# Designing a nanobody against the clostridial protease Prp

The target is Prp, a ribosomal processing cysteine protease from Clostridia. Its site combines helical surface with neighbouring strands and loops.

Target sequence: MIKISIKKNANGAYRGFRVFGHAGFDDYGRDIVCASVSVLVINTINSIEHFTKDSFDLVSDEDQGLIELNFKNNLISDKTTLLLDSLVLGLQGIEENYENEYIKLILEEV

Starting nanobody sequence: EVQLVESGGGLVQAGGSLRLSCVASGIDIESAMMAWYRQPPGNERDWVATIYDRFSFYADSVKGRFTVSRDNAKNTLYLQMNSLEPEDTATYYCWDIFNGIWGQGTLVTVSS

Folding the sequences together gives this model.
């Protein structure tokens, strides 16, 4: 199962996200879900880097299957907000099609 | 036409090291989602590792011992295998996840 935590503050502004996957490519049926999640998450990270000036810390731990992004500044651009809205939309679509068998999307207040 | 050709397999003693190569043609390996799988004798193929963009992922059985990497200039995917165990004996395949294409495989035999 891949767990994705979307981090928001009390005002509803995005603060980051954490993706945690436990051996996410060890089943052919899970390979499609893991690939879809990976493409969405990584494209979002790359898009924030390429299209905005928002600063973030990016942490990855290959042993835990962890990718974590945390914005450095309290304010993030409208472009970044749109990109994260798009990410959430895509992840919700995957979650609906697989009914939490392979993916769980969680909203976390920070 | 996408083609993947593995090499570097062979016989190695337990505790040893081996580096596998997978030369790709018909795709740009830099933009691909590439994986290593292995098929132990008489068993199904098991996932080993995946590399996409700047990120790599590993099966629990190989974490800390195996490293997936690539050389974009040579369009080649690598699997560095350290601290090999007899249980690592298998035919190793590279896999292009986006195109659904397997290589021909390379046999790794780890002796006690």
């Amino acid at each position: 199962m891949i767990k994705i935590s979307i981090k928001k503050n009390a005002n509803g502004a995005y603060r980051g996200f954490r993706v945690f996957g436990h051996a996410g490519f060890d089943d052919y049926g899970r390979d499609i879900v893991c690939a879809s999640v990976s493409v969405l998450v990584i494209n979002t990270i790359n898009s924030i880097e390429h299209f905005t000036k928002d600063s973030f810390d990016l942490v990855s731990d290959e042993d835990q299957g962890l990718i974590e992004l945390n914005f450095k500044n309290n304010l993030i651009s409208d472009k970044t907000t749109l990109l994260l809205d798009s990410l959430v939309l895509g992840l919700q679509g995957i979650e609906e099609n697989y009914e939490n068998e392979y993916i769980k999307l969680i909203l976390e207040e920070v | 036409e996408v083609q993947l050709v593995e090499s570097g397999g062979g016989l190695v003693q337990a505790g040893g090291s081996l580096r596998l190569s997978c030369v790709a043609s018909g795709i740009d390996i830099e933009s691909a989602m590439m994986a290593w799988y292995r098929q132990p004798p008489g068993n199904e193929r098991d996932w080993v590792a995946t590399i996409y963009d700047r990120f790599s992922f590993y099966a629990d059985s190989v974490k800390g011992r195996f490293t997936v990497s690539r050389d974009n200039a040579k369009n080649t995917l690598y699997l560095q295998m350290n601290s090999l165990e007899p249980e690592d004996t298998a035919t190793y395949y590279c896999w292009d996840i986006f195109n659904g294409i397997w290589g021909q495989g390379t046999l790794v035999t780890v002796s006690s």

Numbering runs sequentially along each chain, without an antibody scheme. On the target, Phe25, Ala35, Val39, Ile42 and Ile67 offer nonpolar surface, while Asp31, Glu49, Glu62 and Asp63 offer negative charge. The binder meets them with framework residues and its three binding loops, CDR1 to CDR3.

All structures and effects here come from computer prediction, not measurement. Each round mutates the working design, the best so far, and is compared with it.

## Round 1: M33F

The binder's Met33, in CDR1, lies against target Phe25 and Ala35. With M33F, the complex is predicted to hold about as well as before. The ring keeps Ala35 and reaches Ser38 and Val39, but binder positions 33, 50 and 57 all lose Phe25. Gains and losses may cancel, and Met33 stays.

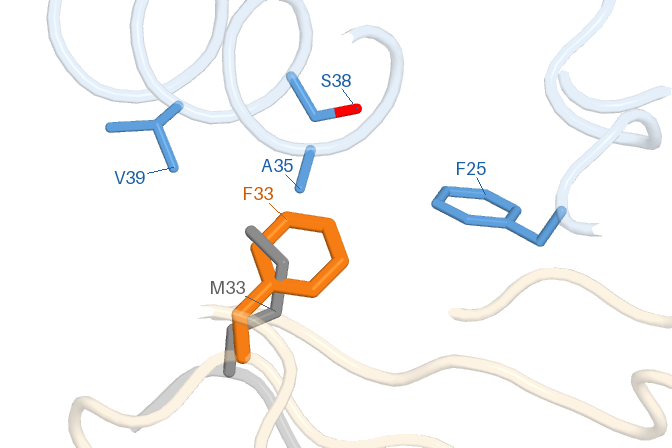
M33F beside Phe25, Ala35, Ser38 and Val39, with the old side chain gray, the new one orange and target residues blue. Here and below, any dashes link polar atoms that lie close in one sampled model; the text goes by what most predictions agree on, which may be fewer bonds.

## Round 2: F98V

In CDR3, the binder's Phe98 rests on target Val39. Predicted affinity for the F98V variant goes down. No reliable binding pose emerges, so the cause is uncertain, though valine may be too short to cover this helical surface.

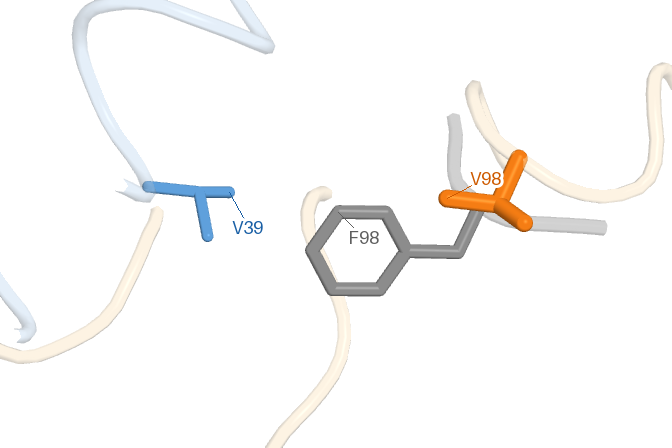
F98V beside target Val39.

## Round 3: R54S, S56Y and Y58L

In CDR2, the binder's Arg54 hydrogen-bonds to target Asn46 and forms a salt bridge with Glu49. Ser56 grazes target Glu62, and Tyr58 leans on it. Together, the mutations greatly reduce modelled engagement, and the binder's placement becomes uncertain. Losing the salt bridge could matter, but the three effects cannot be separated.

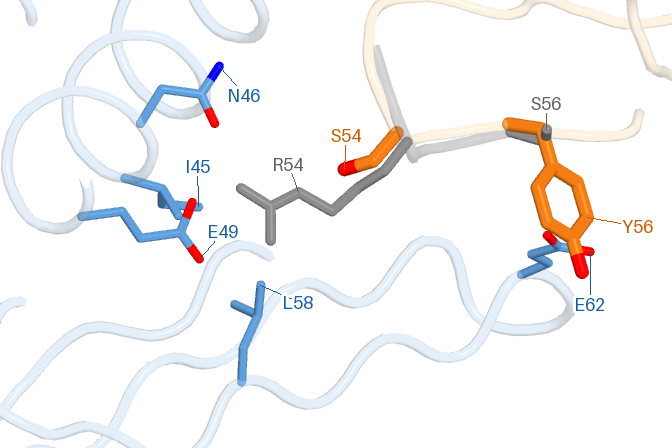
R54S and S56Y, overlaid on the earlier pose, near target Asn46, Glu49 and Glu62.

## Round 4: D53P

The binder's Asp53, in CDR2, touches target Ile42 and hydrogen-bonds to Asn46. Owing to D53P, the complex is predicted to weaken greatly, with no dependable pose. Proline cannot make that side-chain bond, and it restricts the backbone, so it may distort the loop.

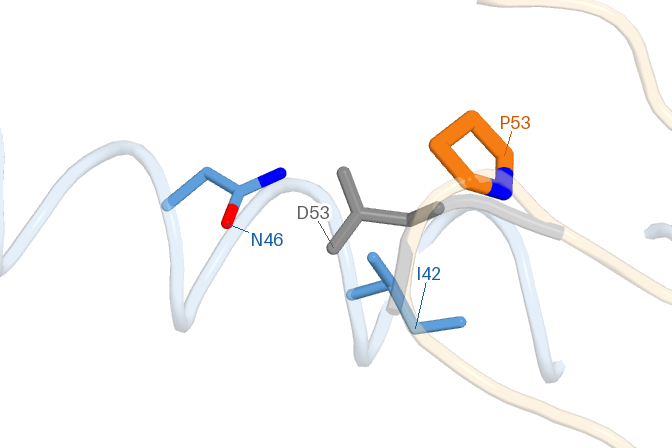
D53P, overlaid on the earlier pose, near target Ile42 and Asn46.

## Round 5: Y58R

The binder's Tyr58 sits against Glu62 in an acidic target loop. Predicted affinity for the Y58R variant rises sharply. Arg58 forms a salt bridge with target Asp63 and a backbone-to-backbone hydrogen bond with Glu62, which binder Ser56 now hydrogen-bonds too. Although binder Tyr37 loses its bond to Asp31, matching the loop's charge probably outweighs that. This becomes the working design.

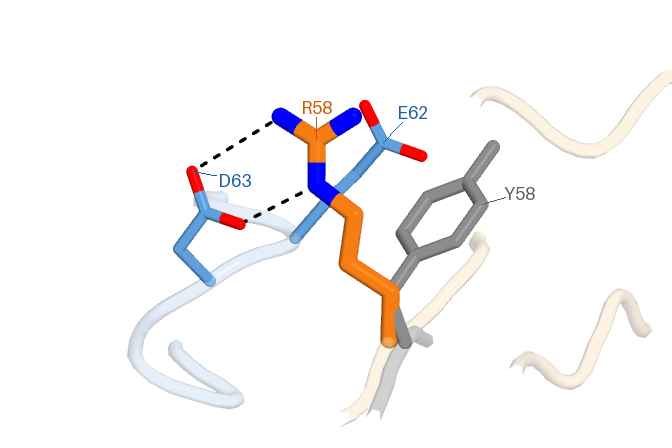
Y58R beside target Glu62 and Asp63.

## Round 6: M33F, T50A and S56T

The binder's Met33 touches target Phe25 and Ala35. In CDR2, Thr50 also touches Phe25, while Ser56 hydrogen-bonds to Glu62. Modelled engagement improves with the three mutations, and all are carried forward.

Phe33 spans target Phe25, Ala35, Ser38 and Val39, Ala50 only brushes Phe25, and Thr56 keeps the Glu62 bond. In CDR3, Trp95 gains a hydrogen bond to target Asp31, and Ile97 reaches Asp31 and Ile32. The smaller Ala50 may make room for the ring, but no single mutation can take the credit.

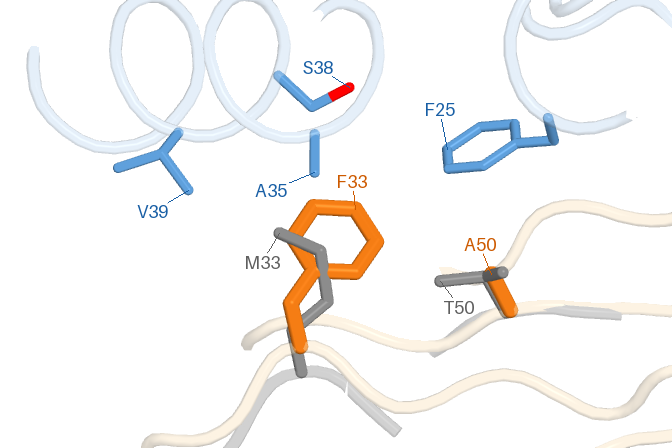
M33F and T50A near target Phe25, Ala35, Ser38 and Val39.

## Round 7: R54M, F55I and W95Y

The binder's Arg54 engages target Asn46 and Glu49, Phe55 covers Ile42, Leu58, Ser60 and Ile67, and Trp95 bonds to Asp31. With all three replaced, the complex is predicted to be far weaker and has no trustworthy pose. A charge and two aromatic shapes change at once, so any could be responsible.

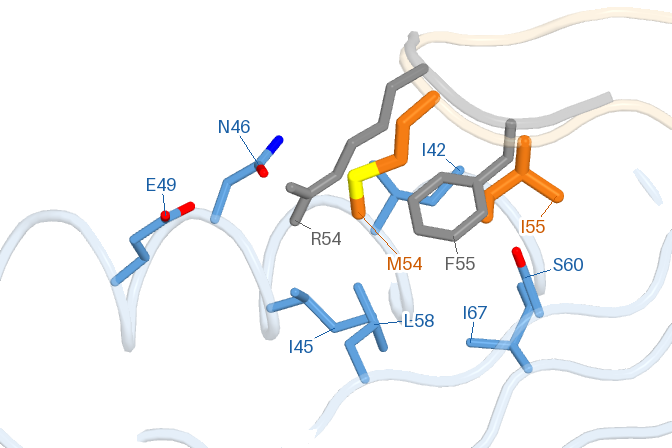
F55I and R54M near target Ile42, Asn46, Glu49 and Ile67.

## Round 8: F57W

The binder's Phe57, in CDR2, contacts target Phe25. Predicted affinity for the F57W variant goes up. Tryptophan keeps that contact and extends to target Ser38 and Ile42, so its larger ring probably fills space that phenylalanine leaves open. Trp57 joins the working design.

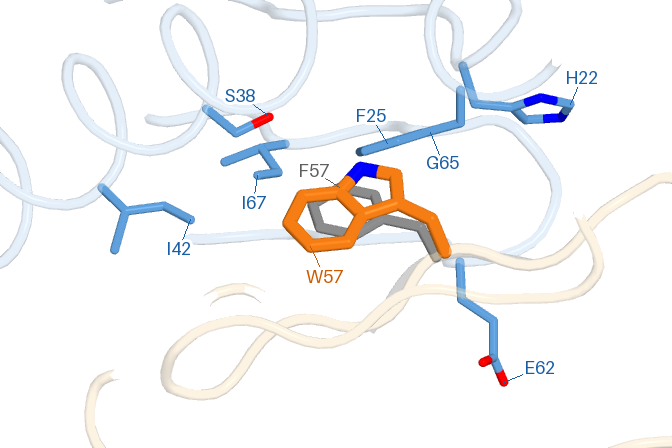
F57W among target Phe25, Ser38 and Ile42.

## Round 9: F33Y

The binder's Phe33 lies across target Phe25, Ala35, Ser38 and Val39. F33Y greatly reduces modelled engagement. Tyrosine keeps these partners and even hydrogen-bonds to Ser38, so its contacts do not explain the drop. Binder Trp57 loses Phe25, however, hinting that the added hydroxyl disturbs nearby packing.

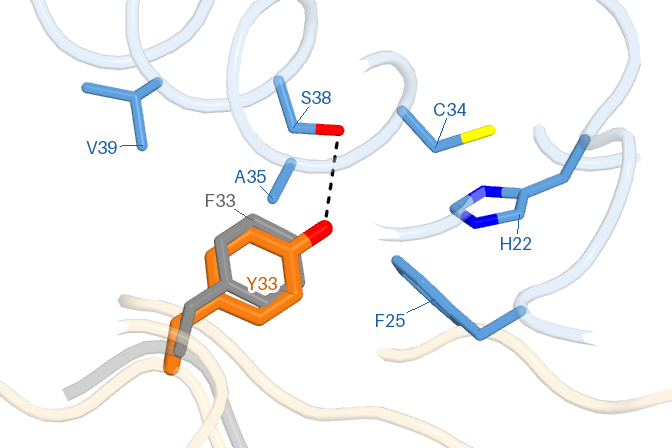
F33Y among target Phe25, Ala35, Ser38 and Val39.

## Round 10: F98E

In the working design, the binder's Phe98 covers target Ile32, Ala35, Ser36 and Val39. Owing to F98E, the complex is predicted to weaken. Glutamate only skims Val39, and binder Tyr37 loses target Tyr28. Taken with the valine result, this suggests that the patch prefers a large nonpolar side chain.

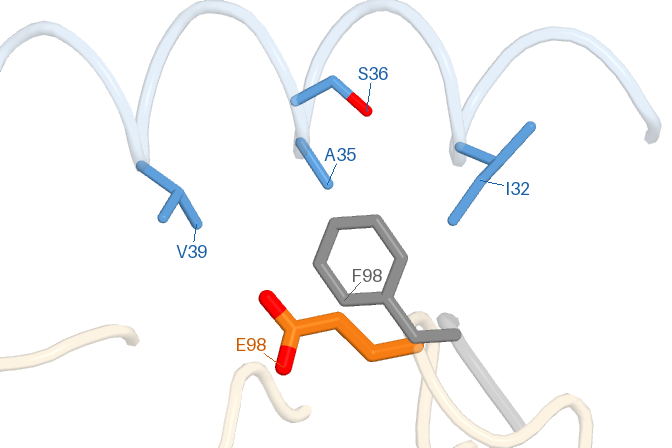
F98E near target Ile32, Ala35, Ser36 and Val39.

## Round 11: F33A

The binder's Phe33 bridges target Phe25 and the helix bearing Ala35, Ser38 and Val39. Predicted affinity for the F33A variant falls steeply. Alanine makes no lasting target contact, and binder Trp57 loses Ile42. Removing the ring probably leaves a cavity.

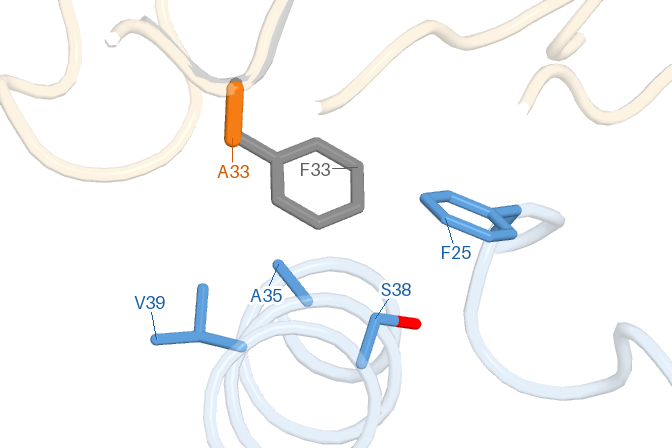
F33A near target Phe25, Ala35, Ser38 and Val39.

## Round 12: F55S

The binder's Phe55, in CDR2, sits between target Ile42 on the helix and Ser60 and Ile67 on the strands. Modelled engagement is much poorer with F55S, and no convincing pose appears. Small, polar serine presumably cannot fill this mostly hydrophobic space.

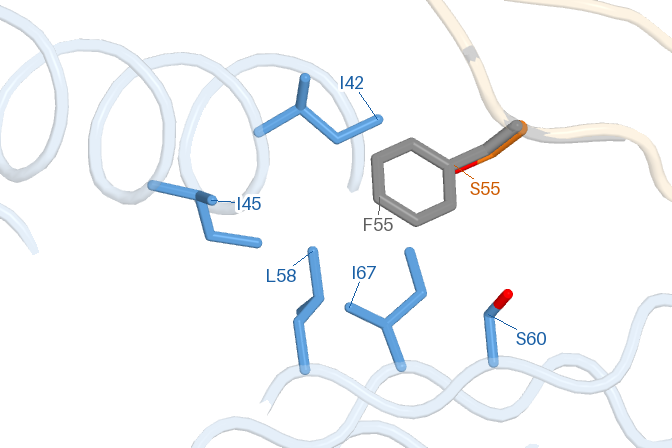
F55S, overlaid on the earlier pose, near target Ile42, Ser60 and Ile67.

## Round 13: F55L

This mutation also replaces the binder's Phe55, which touches target Ile42, Ser60 and Ile67. With F55L, the complex is predicted to weaken greatly. Leucine keeps both isoleucines but trades Ser60 for Ser38, while binder Phe33 loses Val39 and Trp57 loses Ile42. Hydrophobicity alone seems insufficient, and the ring's size and flatness may matter.

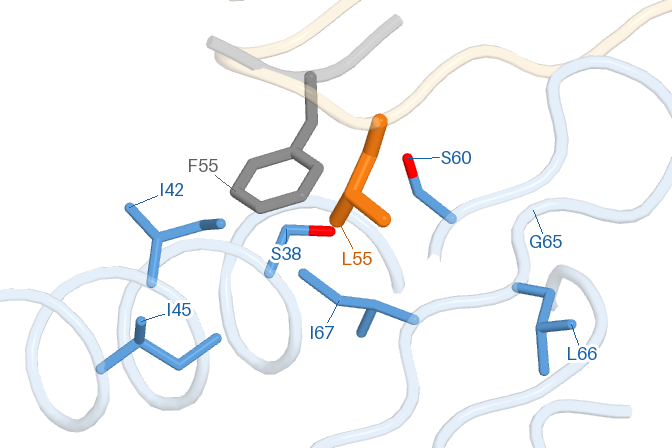
F55L among target Ser38, Ile42, Ser60 and Ile67.

## Round 14: F33L, W57F and R58Y

The binder's Phe33 and Trp57 share target Phe25 and Ser38, while Arg58 now forms salt bridges with both Glu62 and Asp63. Predicted affinity for the triple variant drops sharply, and its pose is unresolved. It undoes two earlier gains, which probably contributes, but the share of each mutation is unknown.

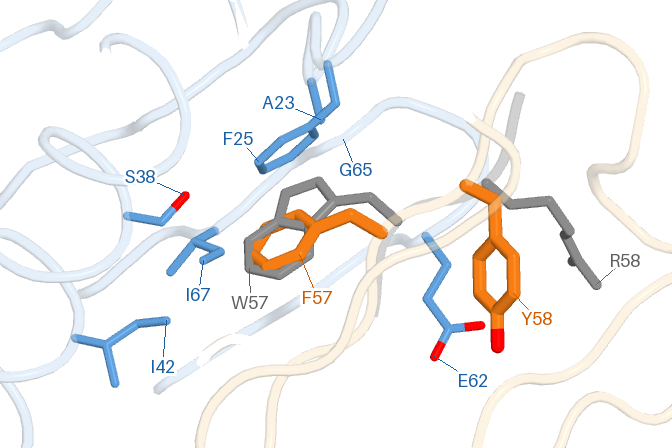
W57F and R58Y near target Phe25, Ser38, Ile42 and Glu62.

## Round 15: Y52H, R58S and F98K

In CDR2, the binder's Tyr52 rests on target Val39 and Ile42, and Arg58 pairs with Glu62 and Asp63. Phe98 covers the helix from target Ile32 to Val39. The combination greatly reduces modelled engagement, leaving no reliable pose. More polar residues against the helix and the lost charge at 58 are both plausible causes.

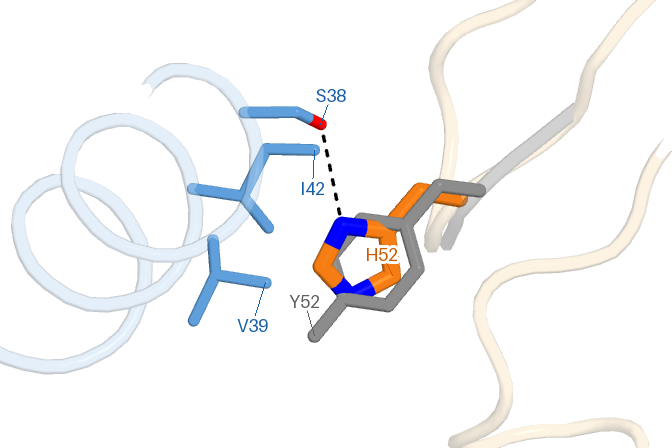
Y52H near target Ser38, Val39 and Ile42.

## Round 16: D53Y, F55L and F98V

The binder's Asp53 and Phe55 both touch target Ile42, and Phe98 lies over Val39 and its neighbours. With these mutations, the complex is predicted to be much weaker, and the binder cannot be placed confidently. F55L and F98V each did harm alone, so little can be learned about D53Y.

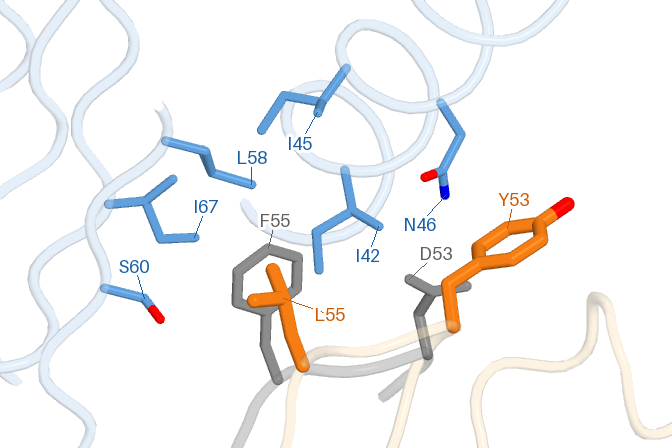
F55L and D53Y near target Ile42, Asn46, Ser60 and Ile67.

## Round 17: F33L

The binder's Phe33 contacts target Phe25, Ala35, Ser38 and Val39. Predicted affinity for the F33L variant goes down sharply. Leucine retains only Phe25 and Ala35, suggesting too little reach. Yet methionine had those same partners and matched phenylalanine in round 1, so side-chain shape or the changed neighbours probably matter too.

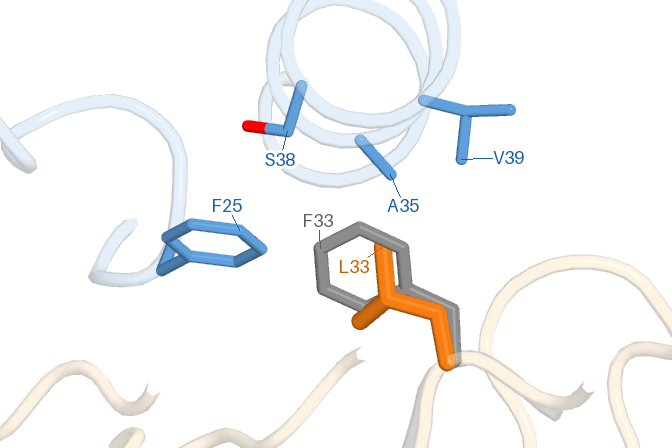
F33L near target Phe25, Ala35, Ser38 and Val39.

## Round 18: A50T, T56S and R58Y

The binder's Ala50 touches target Phe25, Thr56 hydrogen-bonds to Glu62, and Arg58 pairs with Glu62 and Asp63. Restoring the starting residues greatly reduces modelled engagement. Tyr58 merely leans on Glu62, Ser56 and Thr50 hardly reach their partners, and binder Trp57 loses Phe25 and Ser38. The missing salt bridges are a likely cause, given round 5, though the other mutations may contribute.

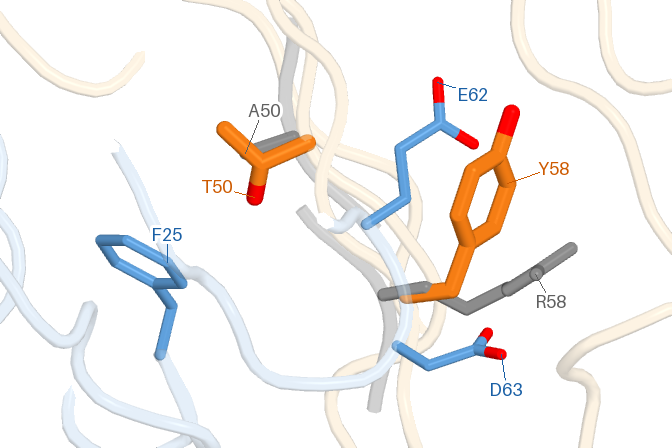
R58Y and A50T near target Phe25, Glu62 and Asp63.

## The final design

The best design is the one from round 8, carrying M33F, T50A, S56T, F57W and Y58R. It is predicted to bind far better than the start, with a confidently modelled interface.

Final sequence: EVQLVESGGGLVQAGGSLRLSCVASGIDIESAFMAWYRQPPGNERDWVAAIYDRFTWRADSVKGRFTVSRDNAKNTLYLQMNSLEPEDTATYYCWDIFNGIWGQGTLVTVSS

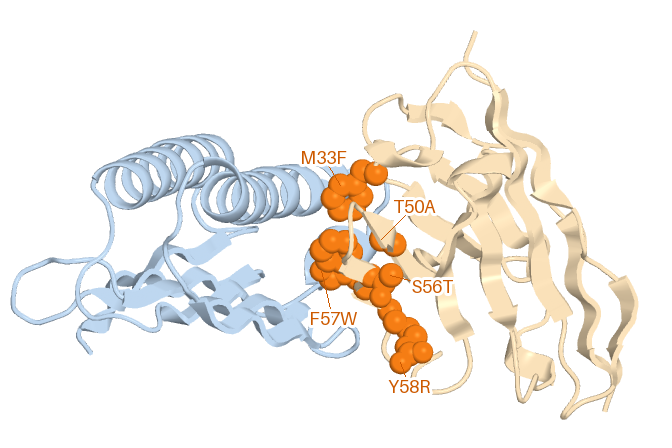
The whole final complex, with the target pale blue, the binder pale orange and side chains that differ from the start as orange spheres.

## What Prp wants from a binder

The predictions favor aromatic side chains over target Phe25 and the helix from Ile32 to Ile42. On the binder, that means phenylalanine at 33, tryptophan at 57, phenylalanine at 98, and phenylalanine at 55, where the helix meets the strands.

Around this core, they favor positive charge, most clearly binder Arg58 against target Glu62 and Asp63. Binder Arg54 near Glu49, Trp95 near Asp31, Tyr52, Ala50 and Thr56 are reasonable to keep, although none was tested alone.

The predictions argue against proline at binder position 53, a neutral residue at 58, valine or glutamate at 98, and shrinking the final rings at 33 or 55, even to leucine. They also disfavor tyrosine at 33, where an extra hydrogen bond does not make a better fit.